# Mutating a minibinder against a Sphingobium EthD domain protein

The binder covered a patch of the target, an EthD domain-containing protein from Sphingobium, where a helical stretch, a loop and a strand lay together. This surface mixed aromatic and aliphatic side chains with charged ones. The binder itself was a helical miniprotein of 87 residues. Every structure, and every verdict on whether a mutation helped, hurt or made no difference, was computed rather than measured.

Target sequence: MFKLIITIKKKKGMTLEQFMHHYDKVHIPLCQKIMPVPLHLHRRNYILTDHPFYGYVGDNRAEASHEPAFDVITEAFYEDEAAARASMDALFDQVIGPQVMEDEKNFCEPGGVNFYVVEVHQTAIPWGA

Starting binder: MRLEDYNFRYLAYSLASILVDASGMSESELASQLDAIKDEAKRSGLSYEDIKEAAMEVIRQRFGGRLSERQRRAIEEAVEVFRRRYQ

Backbone model:
């Protein structure tokens, strides 16, 4: 298993609900159709800035109006690094790349997409039991 | 290729797409999109020349010699807008 994290800043003027709808219902089906590499899992974690916990994690409570650097944290699981590399290289393919990039204009802030390779550490032991 | 290279190339691709499409945008829309690129490029420690040269390479690769003189002028005008806003 090889994991990429993808962070996306939503397009200015878009609500979180509009952003989630486009990503989930438009962008993902497009990518499933045209991207050459299968994924084991694609998980989107949307940041809920109106949730009571938001100010405790990332911000001083008195300054809790800070805008997050991104609006979603996406986890993409590939079979191996070679599969992930092939997927990323497809973004620069002359046929696939423009299709992905054109749709991103509908929901992503320009320059607002970033990729991270992560090492996954997991605890299987029940917490708080 | 290193991951930092992919993020840089993706940003350059985004700028190239804006420059190619600039003639179809209002002045305020173009400025807003170029500012978003500028803000991310500056956050990443990139100079104007670094990101501009990379974007122009993307344009050359995707269009080669297919650009009309009108299209070239429109891109050059958008590049000048980007240069001024990058300051």
């Amino acid at each position: 298993m090889f994991k990429l994290i993808i962070t996306i800043k939503k397009k200015k003027g878009m609500t979180l609900e509009q952003f989630m709808h486009h990503y989930d219902k438009v962008h993902i089906p497009l990518c499933q159709k045209i991207m050459p590499v299968p994924l084991h899992l694609h998980r989107r974690n949307y940041i809920l800035t109106d949730h009571p916990f938001y100010g405790y994690v990332g911000d001083n409570r008195a300054e809790a109006s800070h805008e997050p650097a991104f609006d979603v944290i996406t986890e993409a699981f590939y079979e191996d690094e070679a599969a992930a590399r092939a997927s990323m290289d497809a973004l620069f393919d002359q046929v696939i790349g423009p299709q992905v990039m054109e749709d991103e204009k509908n929901f992503c802030e320009p320059g607002g997409v970033n990729f991270y390779v992560v090492e996954v550490h997991q605890t299987a032991i029940p917490w708080g039991a | 290729m290193r991951l930092e290279d992919y993020n840089f190339r993706y940003l350059a691709y985004s700028l190239a797409s804006i420059l190619v499409d600039a003639s179809g945008m209002s002045e305020s829309e173009l400025a807003s999109q170029l500012d978003a690129i500028k803000d991310e490029a500056k956050r990443s420690g990139l100079s104007y020349e670094d990101i501009k040269e990379a974007a122009m390479e993307v344009i050359r690769q995707r269009f080669g010699g297919r650009l009309s003189e009108r299209q070239r002028r429109a891109i050059e005008e958008a590049v000048e807008v980007f240069r001024r806003r990058y300051q």

In the starting model, binder helix 1 ran across the target's helical residues, including Phe92 and Met101, and reached the strand around Phe115. Helix 2 lay against the target loop at Glu109, Pro110 and Gly111, while helix 3 touched target Pro98. All mutations were in the binder, and each variant was compared with its parent, the best design up to that point.

## 1. p.Asn7Lys, p.Asp21Arg and p.Lys38Tyr

The thing to know about p.Asn7Lys, p.Asp21Arg and p.Lys38Tyr is that together they greatly weakened the predicted interaction. The variant could not be placed reliably on the target. In the parent, Asn7 hydrogen-bonded to the backbone of target Phe115, Asp21 formed a salt bridge with target Lys105, and Lys38 made no lasting contact. Lysine may have disrupted the backbone bond, and arginine may have repelled Lys105, but their effects could not be separated. The starting design remained the parent.

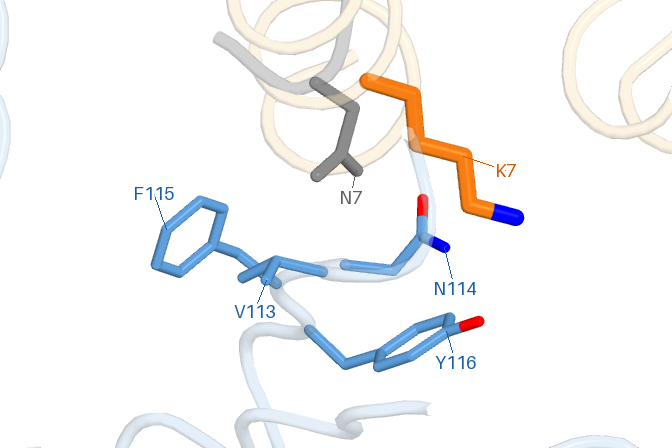
The p.Asn7Lys site, laid onto the parent's pose near target Val113 to Tyr116, with the old side chain gray, the new one orange and target residues blue. Each close-up shows one of several predicted models, with close polar atoms joined by dashes; a bond that most other predictions lack is treated as absent in the text.

## 2. p.Tyr13Pro

There was reason to expect that p.Tyr13Pro made binding much weaker. Binder Tyr13 had rested against target Met101, and with proline no credible complex emerged. Proline removes the aromatic ring and lacks the backbone NH that a helix needs, so it probably cost a contact and distorted helix 1 as well. It was discarded.

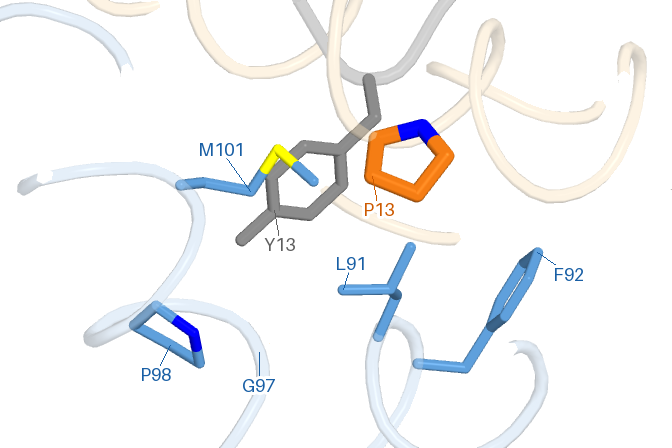
The p.Tyr13Pro site with target Phe92, Gly97, Pro98 and Met101.

## 3. p.Ile37Phe

With p.Ile37Phe, predicted binding weakened, and the mutation was not kept. In helix 2, Ile37 had touched target Pro110, whereas phenylalanine reached both Pro110 and Gly111. Other contacts appeared nearby, but binder Gln33 lost its hold on Pro110. The bulkier ring may have shifted the helix against the loop, although the contacts did not clearly explain the decline.

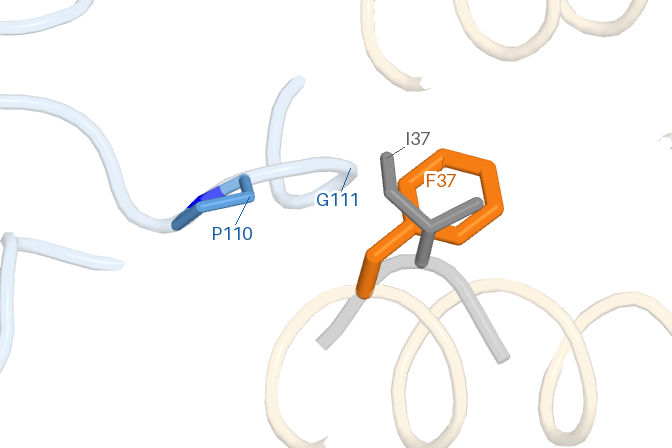
The p.Ile37Phe site beside target Pro110 and Gly111.

## 4. p.Leu11Gln

The main point about p.Leu11Gln is that it weakened the modelled interaction. This helix 1 position traded packing against target Gly111 for a hydrogen bond to target Asn114. Among other shifts, binder Asn7 also bonded to Asn114 but stopped packing against target Phe115. Polar groups must shed water to pair at an interface, so the new bonds may not have repaid the lost packing. Leucine stayed.

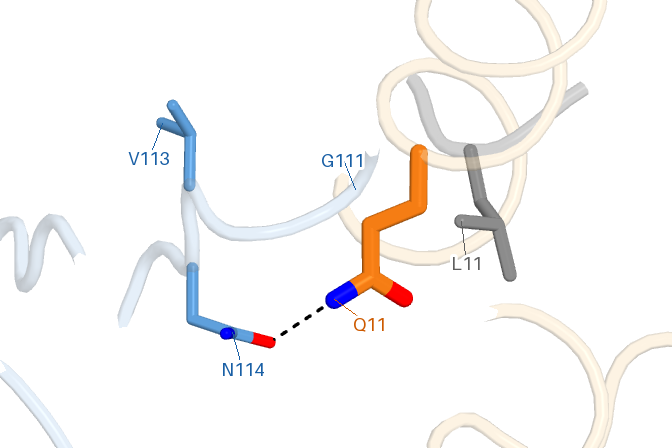
The p.Leu11Gln site with target Gly111, Val113 and Asn114.

## 5. p.Ser14Thr

There was reason to expect stronger binding from p.Ser14Thr. Ser14, in helix 1, had only grazed target Met101 and Gly111, while threonine settled against target Pro110. Threonine keeps the hydroxyl and adds a methyl group, which plausibly suited the nonpolar proline ring. Although binder Leu3 lost contact with target Phe115 and Tyr116, this variant became the parent.

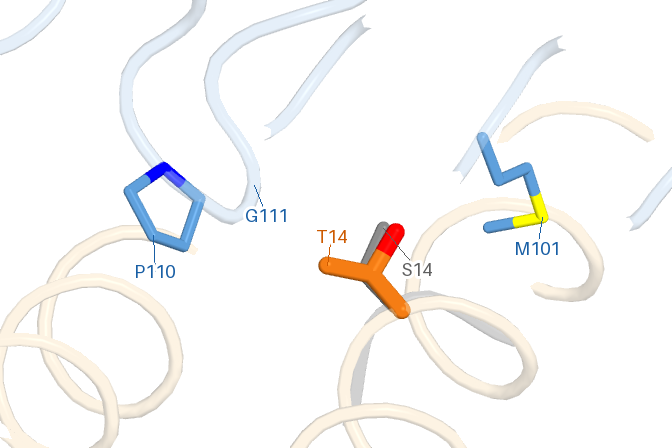
The p.Ser14Thr site among target Met101, Pro110 and Gly111.

## 6. p.Gln33Tyr

With p.Gln33Tyr, computed binding held roughly steady. Glutamine and tyrosine both leaned on target Pro110 from helix 2, suggesting that this contact had little to gain from an aromatic ring. The parent kept Gln33.

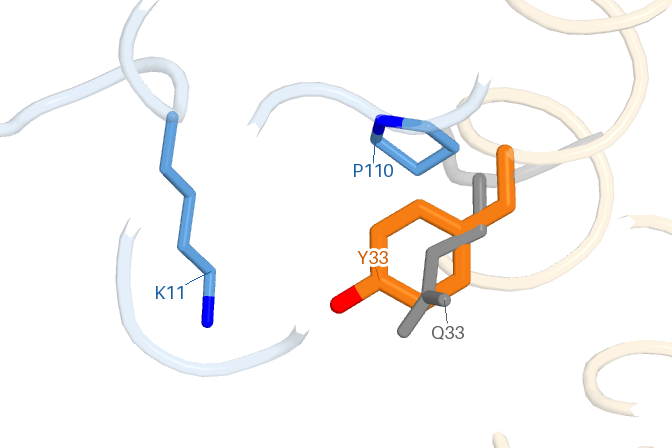
The p.Gln33Tyr site with target Lys11 and Pro110.

## 7. p.Ile18Val, p.Ala36Ser and p.Glu40Gln

What mattered about p.Ile18Val, p.Ala36Ser and p.Glu40Gln was that together they strengthened the predicted interaction. Binder Ile18 had just brushed target Pro110, and valine made no persistent contact. In helix 2, Ser36 retained alanine's contact with Pro110, packed against target Glu109, and hydrogen-bonded to target Lys12 and Glu109. Gln40, like the glutamate before it, touched target Gly111 and bonded to Asn114. Binder Leu3 also regained target Phe115 and Tyr116.

The new hydroxyl may have helped, as may the removal of a negative charge near an acidic loop residue, but no mutation was tested alone. All three were carried forward.

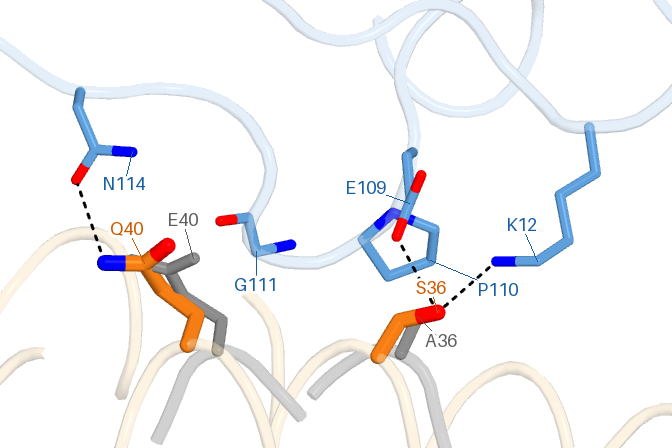
The p.Ala36Ser and p.Glu40Gln sites with target Lys12, Glu109, Pro110, Gly111 and Asn114.

## 8. p.Thr14Ser, p.Ser36Ala and p.Gln40Glu

There were grounds to expect that p.Thr14Ser, p.Ser36Ala and p.Gln40Glu together made binding weaker. These reversions removed the contacts of binder positions 14 and 36 with target Pro110, along with the hydrogen bonds to target Lys12 and Glu109. Glu40 still bonded to target Asn114 but left Gly111, which binder Leu11 now touched. The result supported Thr14, Ser36 and Gln40 as a group, and they were retained.

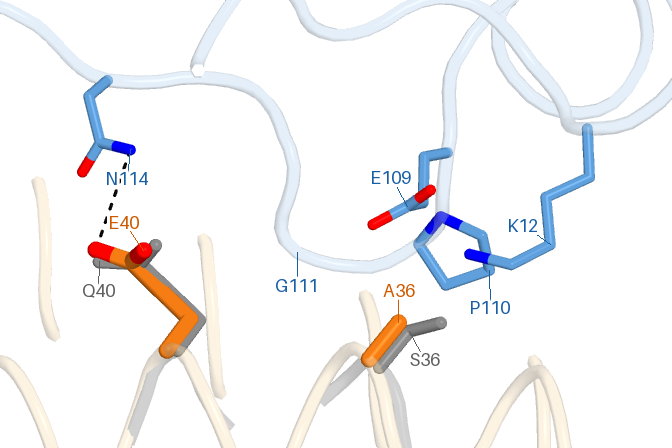
The p.Ser36Ala and p.Gln40Glu sites with target Lys12, Glu109, Pro110, Gly111 and Asn114.

## 9. p.Tyr10Glu

With p.Tyr10Glu, predicted binding fell sharply, and no dependable bound arrangement was found. From helix 1, Tyr10 had nestled among target Leu91, Met101, Val113 and Phe115 while hydrogen-bonding to Glu104. Glutamate would bring a negative charge into that largely hydrophobic pocket, next to another carboxylate, which probably explained the loss. The parent was unchanged.

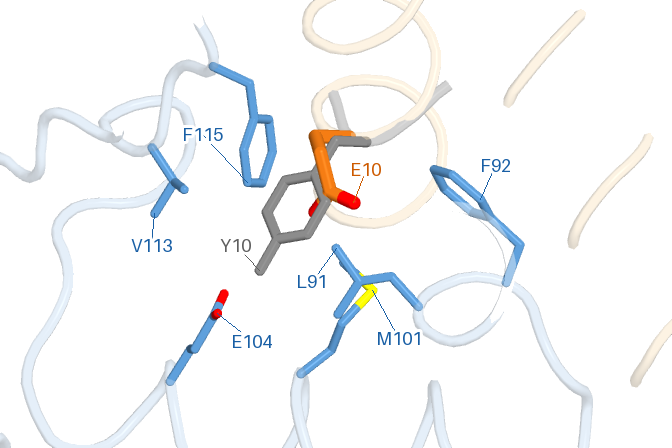
The p.Tyr10Glu site, laid onto the parent's pose among target Leu91, Met101, Glu104, Val113 and Phe115.

## 10. p.Ser32Gly

The thing to know about p.Ser32Gly is that it left the modelled interaction about the same. Ser32, in helix 2, had only skimmed target Lys12, and glycine made no consistent contact. There was apparently little to lose at this peripheral position, and serine stayed.

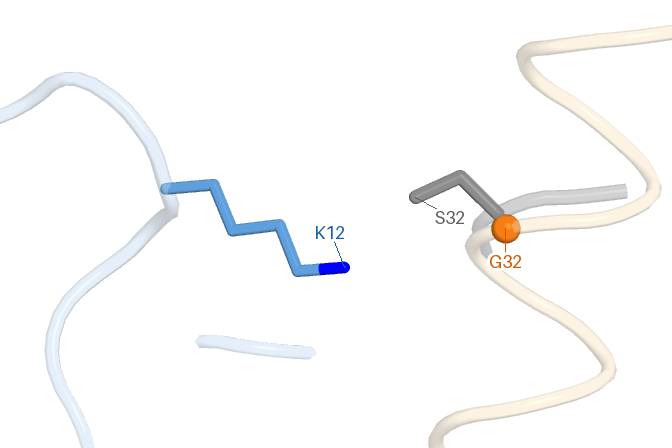
The p.Ser32Gly site near target Lys12.

## 11. p.Tyr10Val

There was reason to expect that p.Tyr10Val made binding weaker. Valine touched only target Phe92, giving up tyrosine's contacts in the pocket and its hydrogen bond to target Glu104. A small hydrophobic residue seemed easier to accommodate than glutamate, but too short to fill the space. It was not adopted.

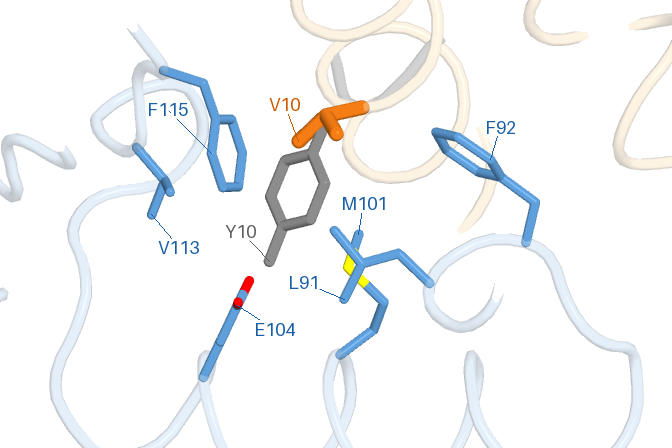
The p.Tyr10Val site with target Leu91, Phe92, Met101, Glu104 and Phe115.

## 12. p.Tyr10Trp

With p.Tyr10Trp, predicted binding improved. Tryptophan preserved tyrosine's packing partners and the hydrogen bond to target Glu104, and added packing against target Phe92, Val100 and Glu104. Its larger indole ring probably filled the pocket more fully while still offering a donor, the ring NH.

Other binder residues adjusted. Tyr13 moved from target Phe92 to Gly97, Ser17 reached target Met101, and Arg62 exchanged its contact with target Pro98 for a bond to the Phe92 backbone. Binder Ser36 lost its bond to target Glu109. This variant became the parent.

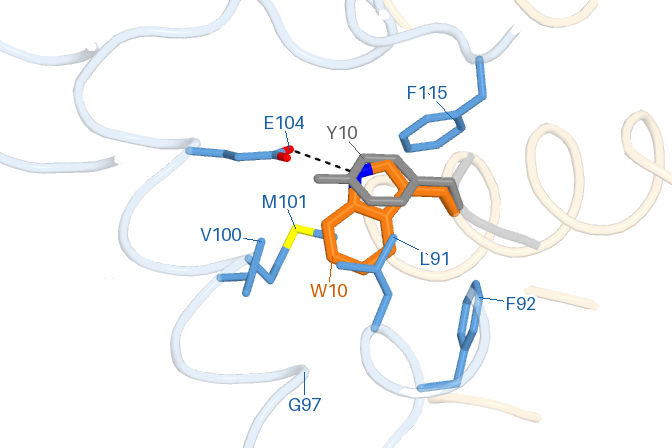
The p.Tyr10Trp site among target Leu91, Phe92, Val100, Met101, Glu104 and Phe115.

## 13. p.Leu3Val, p.Tyr13Trp and p.Gln33Met

The main point about p.Leu3Val, p.Tyr13Trp and p.Gln33Met is that together they left the predicted interaction essentially unchanged. Val3 kept leucine's contacts with target Phe115, Tyr116 and Val117, and Met33 still met target Pro110. Trp13 held target Gly97 and gained Phe92 and Pro98, but lost Met101. Binder Arg62 returned from the Phe92 backbone to Pro98. Each replacement may have been tolerated, or gains and losses may have cancelled. None was kept.

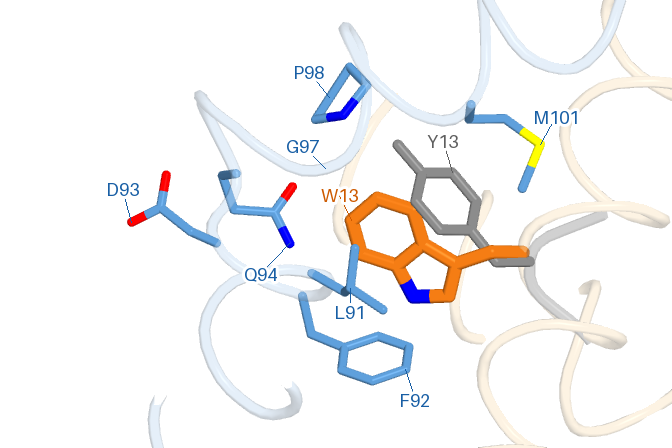
The p.Tyr13Trp site with target Phe92, Gly97, Pro98 and Met101.

## 14. p.Arg9Ile

There was reason to expect far weaker binding from p.Arg9Ile. Both side chains touched target Phe92 from helix 1, so the direct contact did not explain the result. However, binder Trp10 lost Phe92, and binder Tyr13 moved onto it, abandoning target Gly97 and Met101. Replacing a long, flexible side chain with a β-branched one may have disturbed these aromatic neighbours. Arginine was retained.

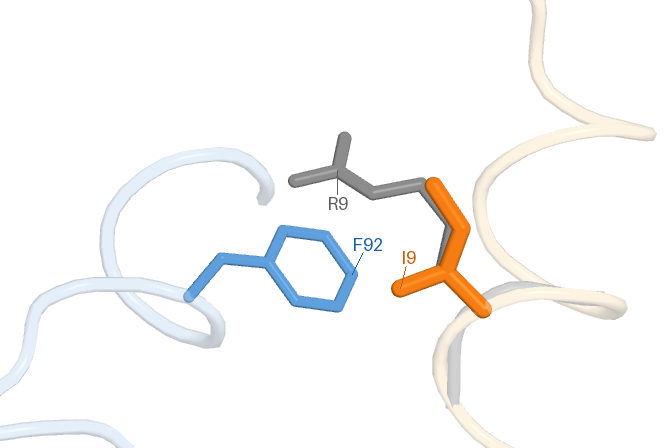
The p.Arg9Ile site against target Phe92.

## 15. p.Asn7Phe

With p.Asn7Phe, computed binding weakened greatly, and the binder had no well-defined position on the target. Asn7 had both packed against target Phe115 and hydrogen-bonded to its backbone. Phenylalanine cannot make that bond and may have crowded the strand. This single mutation, which was rejected, suggested that losing Asn7 could also have mattered in variant 1.

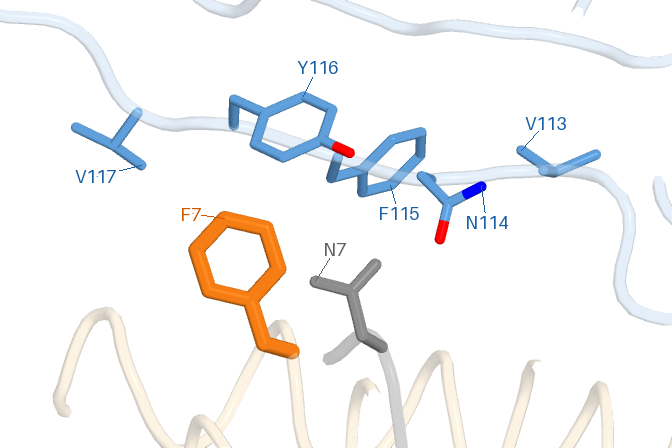
The p.Asn7Phe site alongside target Val113 to Val117.

## 16. p.Tyr13Lys

What mattered about p.Tyr13Lys was that it severely weakened the predicted interaction, leaving no trustworthy complex. Binder Tyr13 had covered target Gly97 and Met101, a nonpolar surface likely to suit a flat ring better than a charged chain. Because lysine sits comfortably in helices, the earlier proline result may have reflected the missing ring as well as backbone strain. Tyrosine stayed.

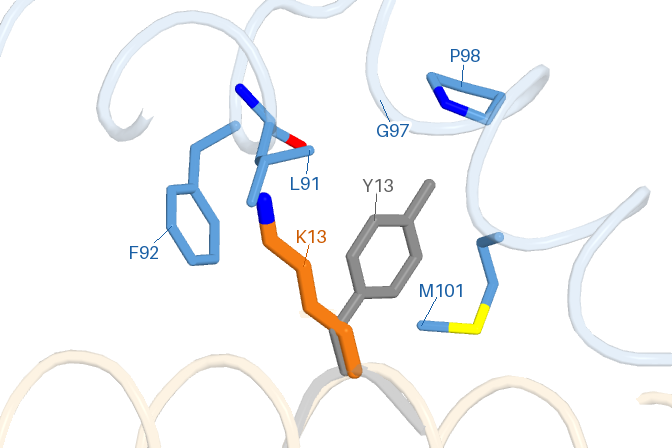
The p.Tyr13Lys site, laid onto the parent's pose near target Phe92, Gly97, Pro98 and Met101.

## 17. p.Arg9Met, p.Ser17Phe and p.Ile37Ala

There were grounds to expect that p.Arg9Met, p.Ser17Phe and p.Ile37Ala together made binding much weaker. No convincing bound structure resulted. In the parent, Arg9 lay against target Phe92, Ser17 touched target Met101 and bonded to Lys105, and Ile37 met target Pro110. The mutations removed a charge, replaced a small hydroxyl with a bulky ring and shortened a packing side chain. Any of these could have contributed, and all were dropped.

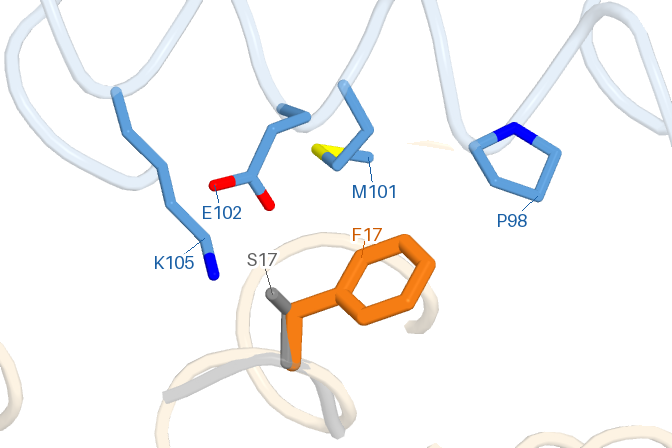
The p.Ser17Phe site with target Pro98, Met101, Glu102 and Lys105.

## The final design

Variant 12 was the best overall, carrying p.Tyr10Trp, p.Ser14Thr, p.Ile18Val, p.Ala36Ser and p.Glu40Gln. It was predicted to bind far better than the starting design, with a confidently modelled interface.

Final binder: MRLEDYNFRWLAYTLASVLVDASGMSESELASQLDSIKDQAKRSGLSYEDIKEAAMEVIRQRFGGRLSERQRRAIEEAVEVFRRRYQ

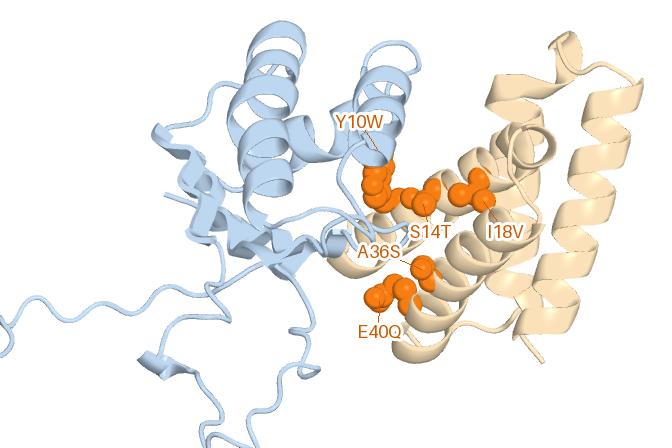
The whole final complex, with the target pale blue, the binder pale orange and the side chains that differ from the start as orange spheres.

## What this target wants from a binder

The predictions favored an interface carried mainly by helix 1. Binder position 10 did best with a large aromatic residue that could fill the pocket lined by target Leu91, Met101, Val113 and Phe115 and donate a hydrogen bond to Glu104. Tryptophan led tyrosine, and tyrosine led valine. Around it, the models favored Asn7 for the target strand's backbone, Arg9 beside target Phe92, a nonpolar Leu11, an aromatic ring at position 13, and Thr14 against target Pro110.

On helix 2, they favored Ile37 against the target loop, along with the neutral polar Ser36 and Gln40, which were tested only in combinations. Binder positions 32 and 33 appeared tolerant.

The predictions argued against a small or acidic residue at binder position 10, proline or lysine at 13, phenylalanine at 7 or 37, isoleucine at 9 and glutamine at 11. Extra contacts alone were a poor guide, and the favored single mutations added modest bulk while preserving the side chain's existing chemistry.